Side-chain choices for a nanobody against a bacterial DUF469 protein

The target is a bacterial DUF469 domain-containing protein. The site spans several strands, a little helix and a C-terminal loop, mixing charged side chains with aromatic and aliphatic ones.

Target sequence: MATNRSRRLRKKMRVDEFQELGFDITWTFDASVSEAEIDATVDKFIEEVIEARKLGFHGGGHIEWEGIIATQTIGKCTEEDIAAVKAFWAGQKVTQLEVSELYDIWWS

The binder is a 116-residue nanobody, starting from this sequence: QLQLVESGGGLVQAGGSLRLSCTASGSTSRMQWFRQGPGKEREFVAVILVRIGITYYVDSVKGRFTISRDNAKNTLYLQMNSLKSEDTAVYYCAANKRLQPNYIYWGKGTRVTVSS

Predicted starting complex, target first:
Amino acid sequence: MATNRSRRLRKKMRVDEFQELGFDITWTFDASVSEAEIDATVDKFIEEVIEARKLGFHGGGHIEWEGIIATQTIGKCTEEDIAAVKAFWAGQKVTQLEVSELYDIWWS
Amino acid sequence: QLQLVESGGGLVQAGGSLRLSCTASGSTSRMQWFRQGPGKEREFVAVILVRIGITYYVDSVKGRFTISRDNAKNTLYLQMNSLKSEDTAVYYCAANKRLQPNYIYWGKGTRVTVSS
Repeated sequence: MATNRSRRLRKKMRVDEFQELGFDITWTFDASVSEAEIDATVDKFIEEVIEARKLGFHGGGHIEWEGIIATQTIGKCTEEDIAAVKAFWAGQKVTQLEVSELYDIWWS
Repeated sequence: QLQLVESGGGLVQAGGSLRLSCTASGSTSRMQWFRQGPGKEREFVAVILVRIGITYYVDSVKGRFTISRDNAKNTLYLQMNSLKSEDTAVYYCAANKRLQPNYIYWGKGTRVTVSS
């Protein structure tokens, strides 16, 4: 393990073994869904998918929602995480769902 | 298409301050400032992860420059304090469009000249 300037610099910059991968998400609730139902569904999403997988969701919305999903600590989301997110929303009253590929949230 | 328009550049004396702005025409996932000094390569200055809200700066500007964003106005800022002649450059706004994270869009730049 490189415990010299190289490792410390790599962690500070979020590169190499400290790369962080995440993905973008957007969804739109059906117009018939009430505010209470929206809140309940989002709470369920956070509890059952995001927190259960030690992820974080950073975003907001009302009828239309957008945000980014990343790990709670320095780390990388996986294709399995994307699949779990898609599976959750496939069962909900939404008119659209879009999910990006995994990407380095810091550097392009 | 994502359009980025920078403003706020100008001539300032060393030790002075300027605030740069960049307005985006749509939603972004990541926004950055780069700069290109005379005869130099374009270099990274600062980045903000729009929704997470965390930032990173190149060491030469840390403590002097602050990147921030007004989400309601879709506008990125760079507050530049304690300016030095070495900060003279064309400053470019760059951004990645939401849901298309591998596309980077560039503004046309705004010129900052720091006189001694």

All structures and binding outcomes here are computed, and none has been measured. Each substitution is made in the binder, on the best design so far. Numbering runs sequentially along each chain and follows no antibody scheme.

Round 1. Is the Ser29→Asp variant predicted to bind more tightly than the starting design? Result: No, far less tightly. Ser29 only grazes the target's Asp24 and Tyr103, and the variant has no reliable bound arrangement. A negative charge so near Asp24 may be repelled.

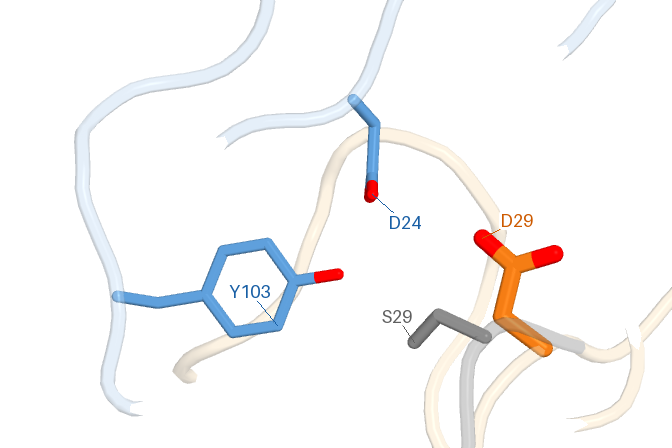
Ser29→Asp, with the old side chain in gray, the new one in orange, and target residues Asp24 and Tyr103 in blue. Throughout, dashed lines are the polar contacts of just the one model drawn; a bond that most other predictions lack is treated as absent in the text.

Round 2. Does Arg30→Leu leave predicted binding unchanged? Result: No, it drops sharply. Arg30 hydrogen bonds to the target backbone at Asp104 and Ile105 and rests against Ile105 and Trp106. A leucine side chain cannot form hydrogen bonds, which probably explains why this variant cannot be placed with confidence.

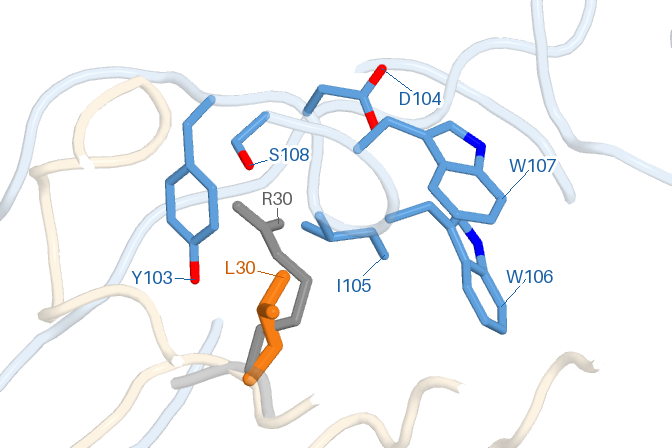
Arg30→Leu laid onto the earlier pose, beside target residues Asp104, Ile105 and Trp106.

Round 3. Is the Ile52→Val variant predicted to be the better binder? Result: No, far worse. Ile52 sits against His58 and Ile68 on the target's strands. Valine is only one carbon smaller, yet no convincing complex emerges, suggesting that this spot needs isoleucine's full reach.

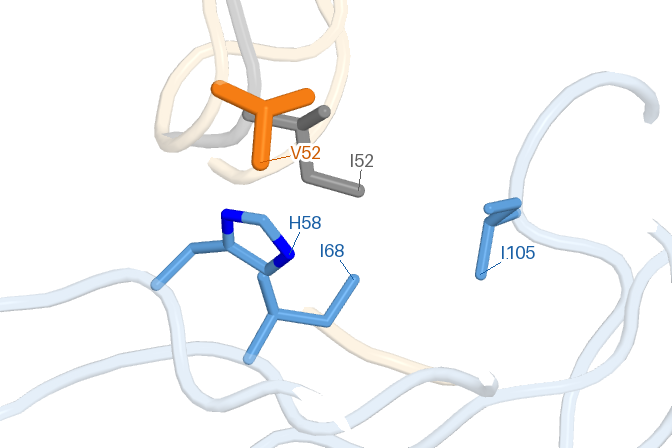
Ile52→Val laid onto the earlier pose, with target residues His58, Ile68 and Ile105.

Round 4. Does Pro101→Ala compromise predicted binding? Result: Yes, severely. The binder's Pro101 lies against the target's Ser100 and Tyr103, and with alanine the docking becomes uncertain. Proline's ring both offers contact surface and restrains the backbone, so either loss could matter.

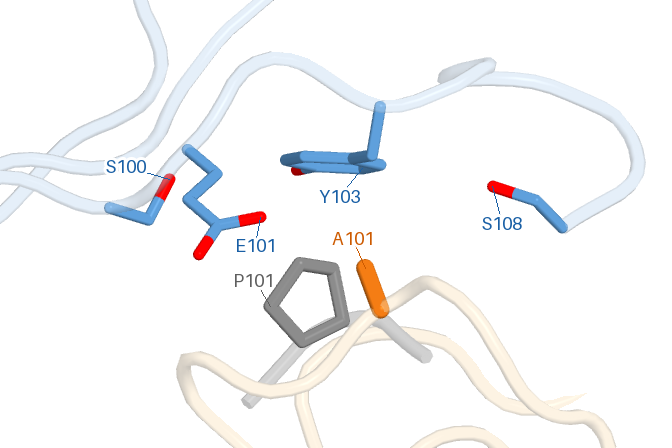
Pro101→Ala near target residues Ser100, Glu101 and Tyr103.

Round 5. Is the Tyr56→Trp variant predicted to bind more strongly? Result: No, it appears to bind far more weakly. Tyr56 fits against the target's helical Lys12 and Met13 and its loop residues Trp106 and Trp107. The variant yields no dependable pose, perhaps because a double ring is too bulky there.

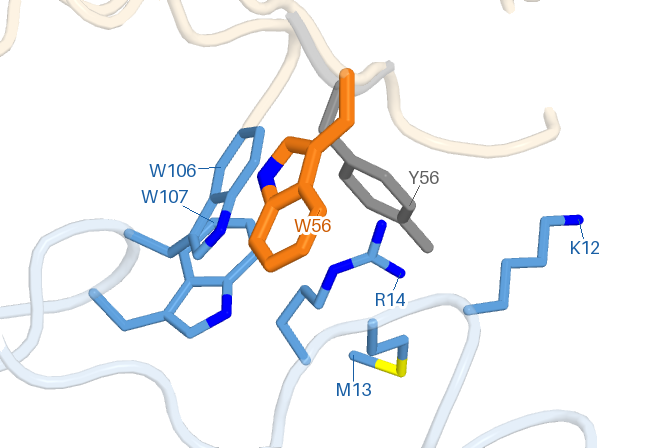
Tyr56→Trp laid onto the earlier pose, among target residues Lys12, Met13, Trp106 and Trp107.

Round 6. Is the Arg98→Asn variant expected to bind more tightly than the best design so far? Result: No, about as tightly. Asparagine still touches the target's Asp24 and Glu66 but gives up arginine's salt bridge to Glu66. Among other shifts, the binder's Ser27 gains a hydrogen bond to that glutamate, which may compensate. The starting design stays in place.

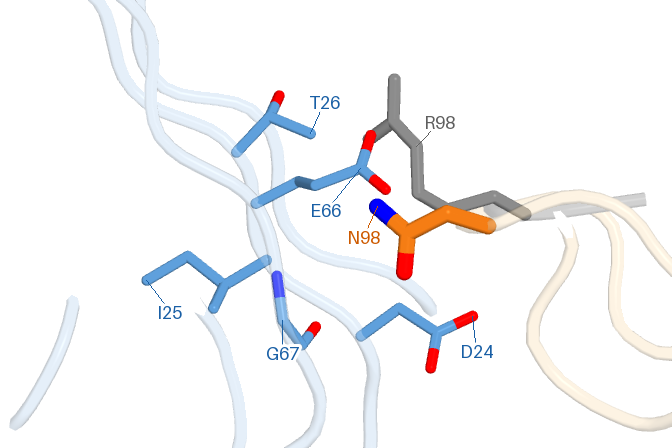
Arg98→Asn with target residues Asp24, Thr26 and Glu66.

Round 7. Does Leu99→Asn leave modelled binding unchanged? Result: No, it falls a long way. The binder's Leu99 makes a backbone hydrogen bond to the target's Asp24 and nestles against its Asp24, Glu98 and Val99. Asparagine leaves the pose unresolved. It could in principle keep the backbone bond, so the missing nonpolar side chain is the likelier cause.

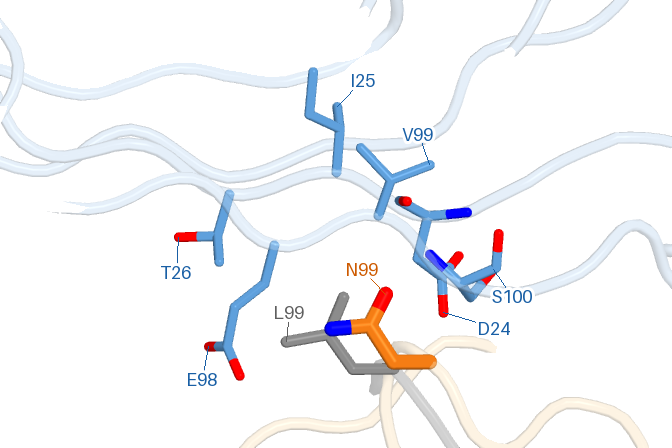
Leu99→Asn laid onto the earlier pose, beside target residues Asp24, Glu98 and Val99.

Round 8. Is the Arg51→His variant predicted to be the better binder? Result: Yes, predicted better. Arg51 touches the target's His58 and forms a salt bridge with its Glu66. Histidine keeps both neighbours, trades the bridge for a hydrogen bond and also meets the target's Gly59. Elsewhere, the binder's Arg98 gains a salt bridge to target Asp24, while the binder's Asp59 loses its bridge to target Lys12. A more compact polar side chain may sit more easily on these strands. His51 is carried forward.

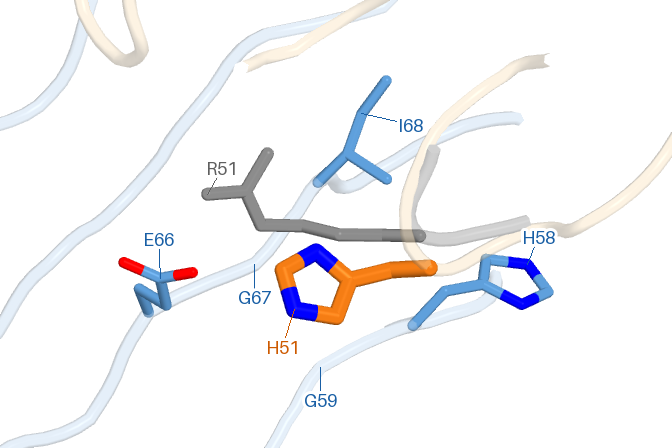
Arg51→His with target residues His58, Gly59 and Glu66.

Round 9. Does Arg30→Phe compromise predicted binding? Result: Yes, badly. Phenylalanine might seem a natural neighbour for the target's Trp106, but it cannot replace arginine's hydrogen bonds to the target backbone at Asp104 and Ile105. As with leucine, no trustworthy pose appears, suggesting that nonpolar bulk is not enough here.

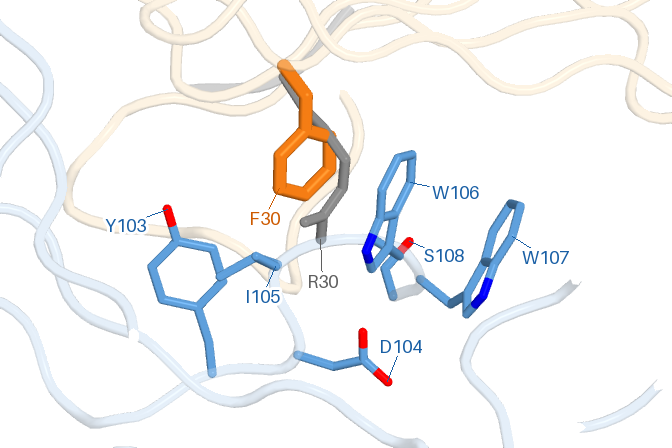
Arg30→Phe laid onto the earlier pose, near target residues Asp104, Ile105 and Trp106.

Round 10. Is the Val47→Met variant predicted to bind more strongly? Result: No, it appears much weaker. Val47 touches the target's Trp106 and Trp107, whereas methionine keeps only Trp106. The binder's Arg30 and Leu49 also lose their packing against Trp106, so the longer side chain may be disturbing a closely fitted cluster.

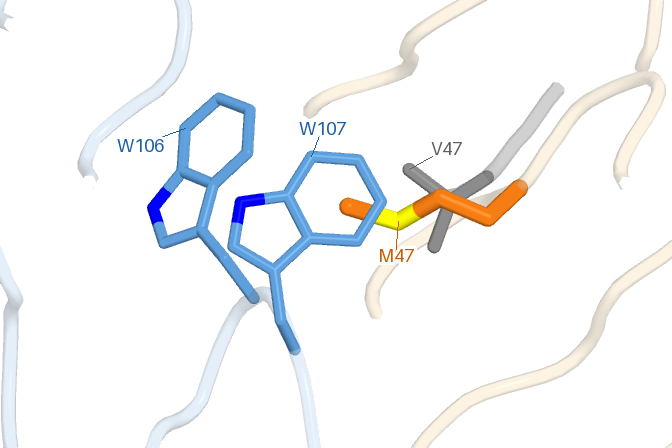
Val47→Met beside target residues Trp106 and Trp107.

Round 11. Is the Leu49→Val variant expected to bind more tightly? Result: No, about as tightly. Valine preserves leucine's contacts with the target's Ile105 and Trp106, although the binder's His51 no longer rests against target Glu66. A smaller hydrophobic residue seems adequate, but without a gain Leu49 stays.

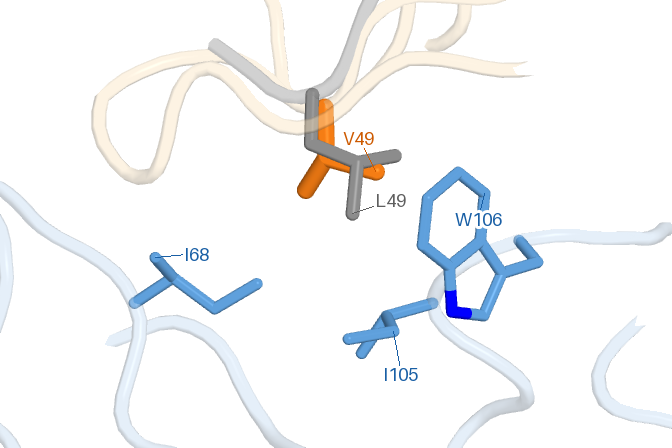
Leu49→Val with target residues Ile68, Ile105 and Trp106.

Round 12. Does Tyr56→Leu leave predicted binding unchanged? Result: No, it goes up. Leucine keeps tyrosine's contacts with the target's Met13, Trp106 and Trp107 but releases its Lys12, which again forms a salt bridge with the binder's Asp59. The smaller side chain may cover the hydrophobic patch while leaving the lysine room to pair. Leu56 joins His51 in the best design so far.

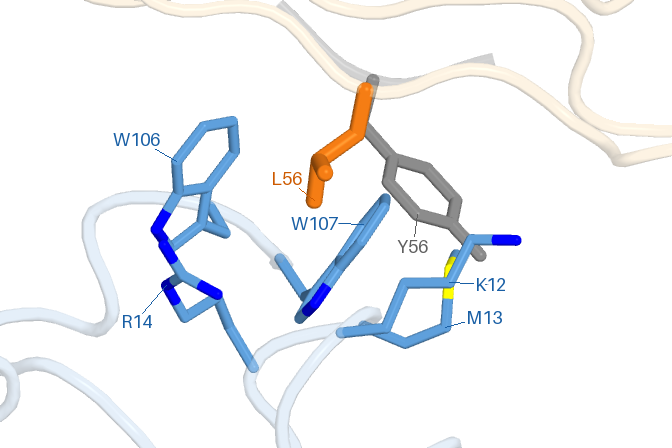
Tyr56→Leu among target residues Lys12, Met13, Trp106 and Trp107.

Round 13. Is the Leu49→Asn variant predicted to be the better binder? Result: No, much worse. Where leucine presses against the target's Ile105 and Trp106, asparagine only skims them and the target's Ile68. The binder's Arg30 also loses its hydrogen bond to the Ile105 backbone. Since the small valine is tolerated, polarity is a likelier problem than size.

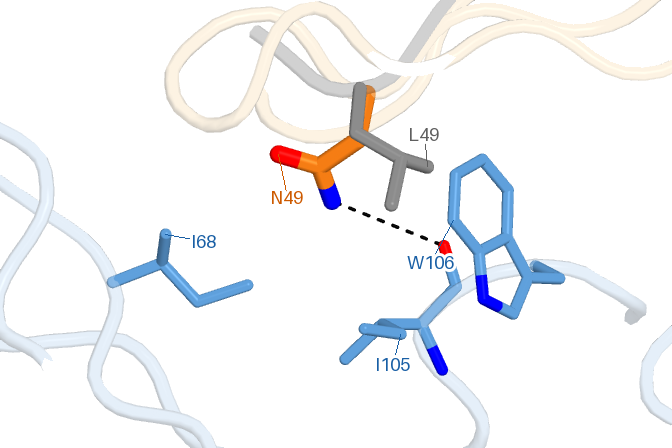
Leu49→Asn near target residues Ile68, Ile105 and Trp106.

Round 14. Does Ile54→Val compromise modelled binding? Result: No, it roughly matches the best design so far. Either residue touches the target's Trp106, and no other contact changes. The extra carbon that seems essential at binder position 52 looks dispensable here. Ile54 is retained.

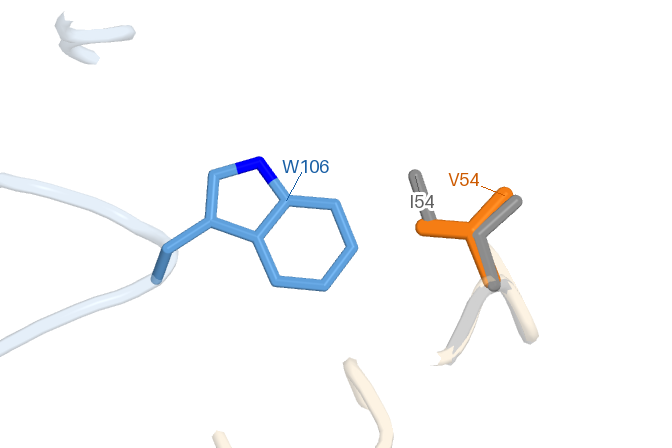
Ile54→Val beside target residue Trp106.

Round 15. Is the Leu56→Trp variant predicted to bind more strongly? Result: No, it appears far weaker. Tryptophan reaches the target's Met13, Trp106 and Trp107 just as leucine does, but the binder's Arg30 loses a hydrogen bond to the Trp106 backbone and its contact with Trp107. Tryptophan has now fared poorly against both tyrosine and leucine, consistent with crowding beside the target's loop.

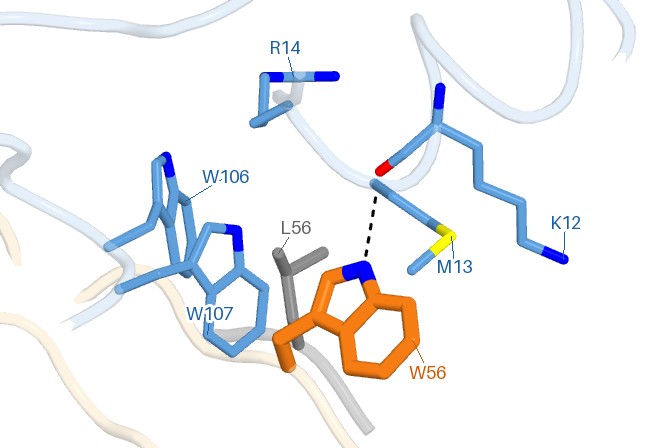
Leu56→Trp with target residues Met13, Trp106 and Trp107.

Round 16. Is the His51→Gln variant expected to bind more tightly? Result: No, about as tightly. Glutamine keeps the target's His58 but loses contact with its Gly59 and Glu66, hydrogen bond included. The contacts do not readily explain the tie, though it suggests that histidine's edge over arginine does not depend on that bond. His51 stays.

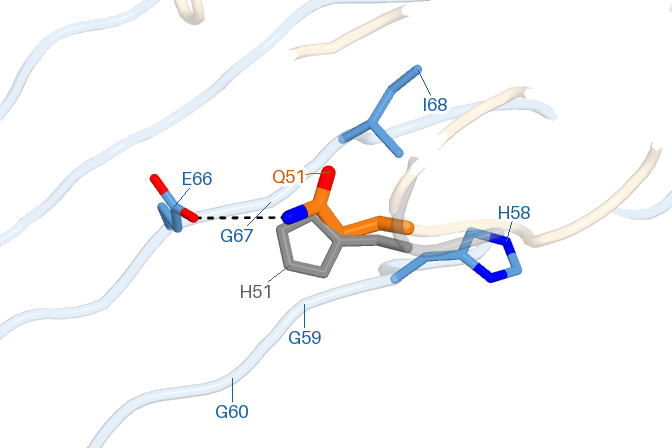
His51→Gln near target residues His58, Gly59 and Glu66.

Round 17. Does Pro101→Ile leave predicted binding unchanged? Result: No, it goes down steeply. In this design, proline lies against the target's Glu101 and Tyr103. With isoleucine the pose shifts, and the residue instead meets the target's Asp24, Ile25, Glu98 and Ser100, making a backbone hydrogen bond to Glu98. The binder's Ser27 loses its bond to target Glu66. Both a smaller and a larger replacement do badly, which points to proline's particular shape.

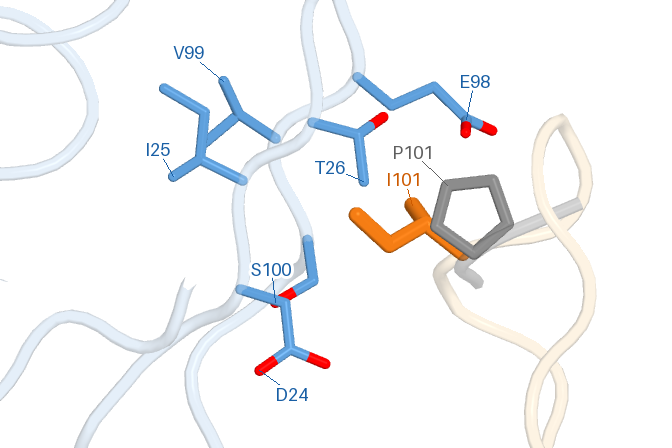
Pro101→Ile with the old binder laid onto the new pose, beside target residues Asp24, Ile25, Glu98 and Ser100.

Round 18. Is the Arg98→Leu variant predicted to be the better binder? Result: Yes, predicted better. Here Arg98 forms a salt bridge with the target's Asp24 and touches its Gly67. Leucine forgoes the bridge and lies against target Asp24 and Glu66. The binder's His51, Leu99 and Pro101 pick up contacts with the target's Gly67, Ile25 and Ser100, respectively. Together with the earlier asparagine tie, this suggests that fit matters more than charge, despite the acidic neighbours. Leu98 is carried forward.

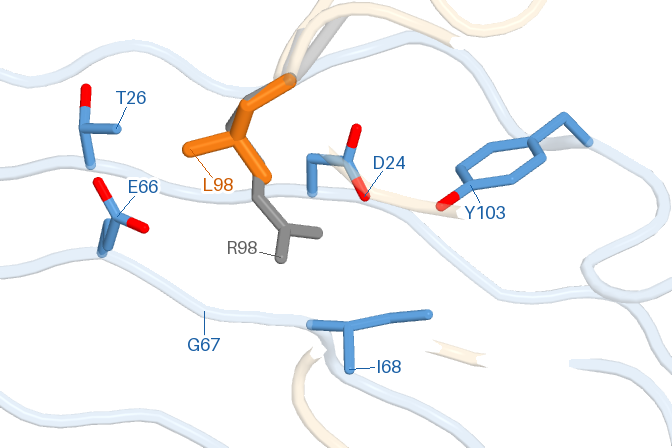
Arg98→Leu with target residues Asp24, Glu66 and Gly67.

Round 19. Does Leu49→Val compromise predicted binding in this updated design? Result: No, it is about level. Valine again holds the same contacts as leucine with the target's Ile105 and Trp106, so the tolerance survives the changes at binder positions 56 and 98. Leu49 remains.

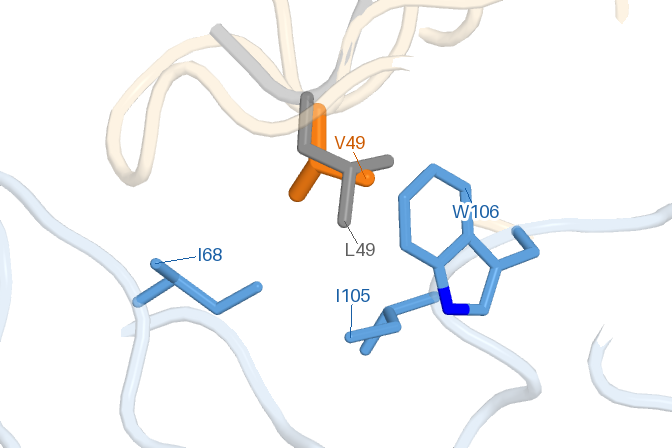
Leu49→Val beside target residues Ile68, Ile105 and Trp106.

The best design overall is Arg51→His + Tyr56→Leu + Arg98→Leu. It ranks far above the start in predicted binding, and its interface is modelled with confidence.

Its sequence is: QLQLVESGGGLVQAGGSLRLSCTASGSTSRMQWFRQGPGKEREFVAVILVHIGITLYVDSVKGRFTISRDNAKNTLYLQMNSLKSEDTAVYYCAANKLLQPNYIYWGKGTRVTVSS

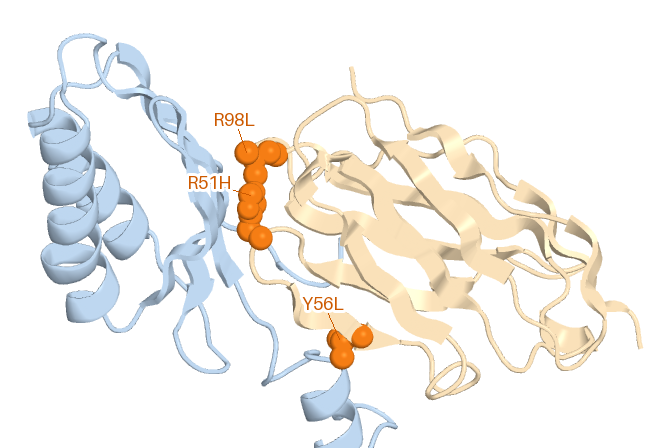
The whole final complex, with the target in pale blue, the binder in pale orange and the side chains that differ from the start as orange spheres.

The predictions favor a binder that surrounds the target's Ile105, Trp106 and Trp107 with well-sized hydrophobic side chains, here Phe44, Val47, Leu49, Ile54 and Leu56. Valine also serves at binder positions 49 and 54, but methionine at 47, asparagine at 49 and tryptophan at 56 are strongly disfavored. The backbone of the same target loop appears to need a hydrogen bond donor, which the binder's Arg30 supplies and nonpolar replacements cannot.

Across the rest of the site, the favored binder has histidine or glutamine at 51, a full-length isoleucine at 52, leucines at 98 and 99, and proline at 101. It avoids aspartate at 29, near the target's Asp24, and the polar asparagine at 99. Nearby acids do not automatically call for arginine: at binder positions 51 and 98, the predictions prefer a shorter side chain even at the cost of a salt bridge.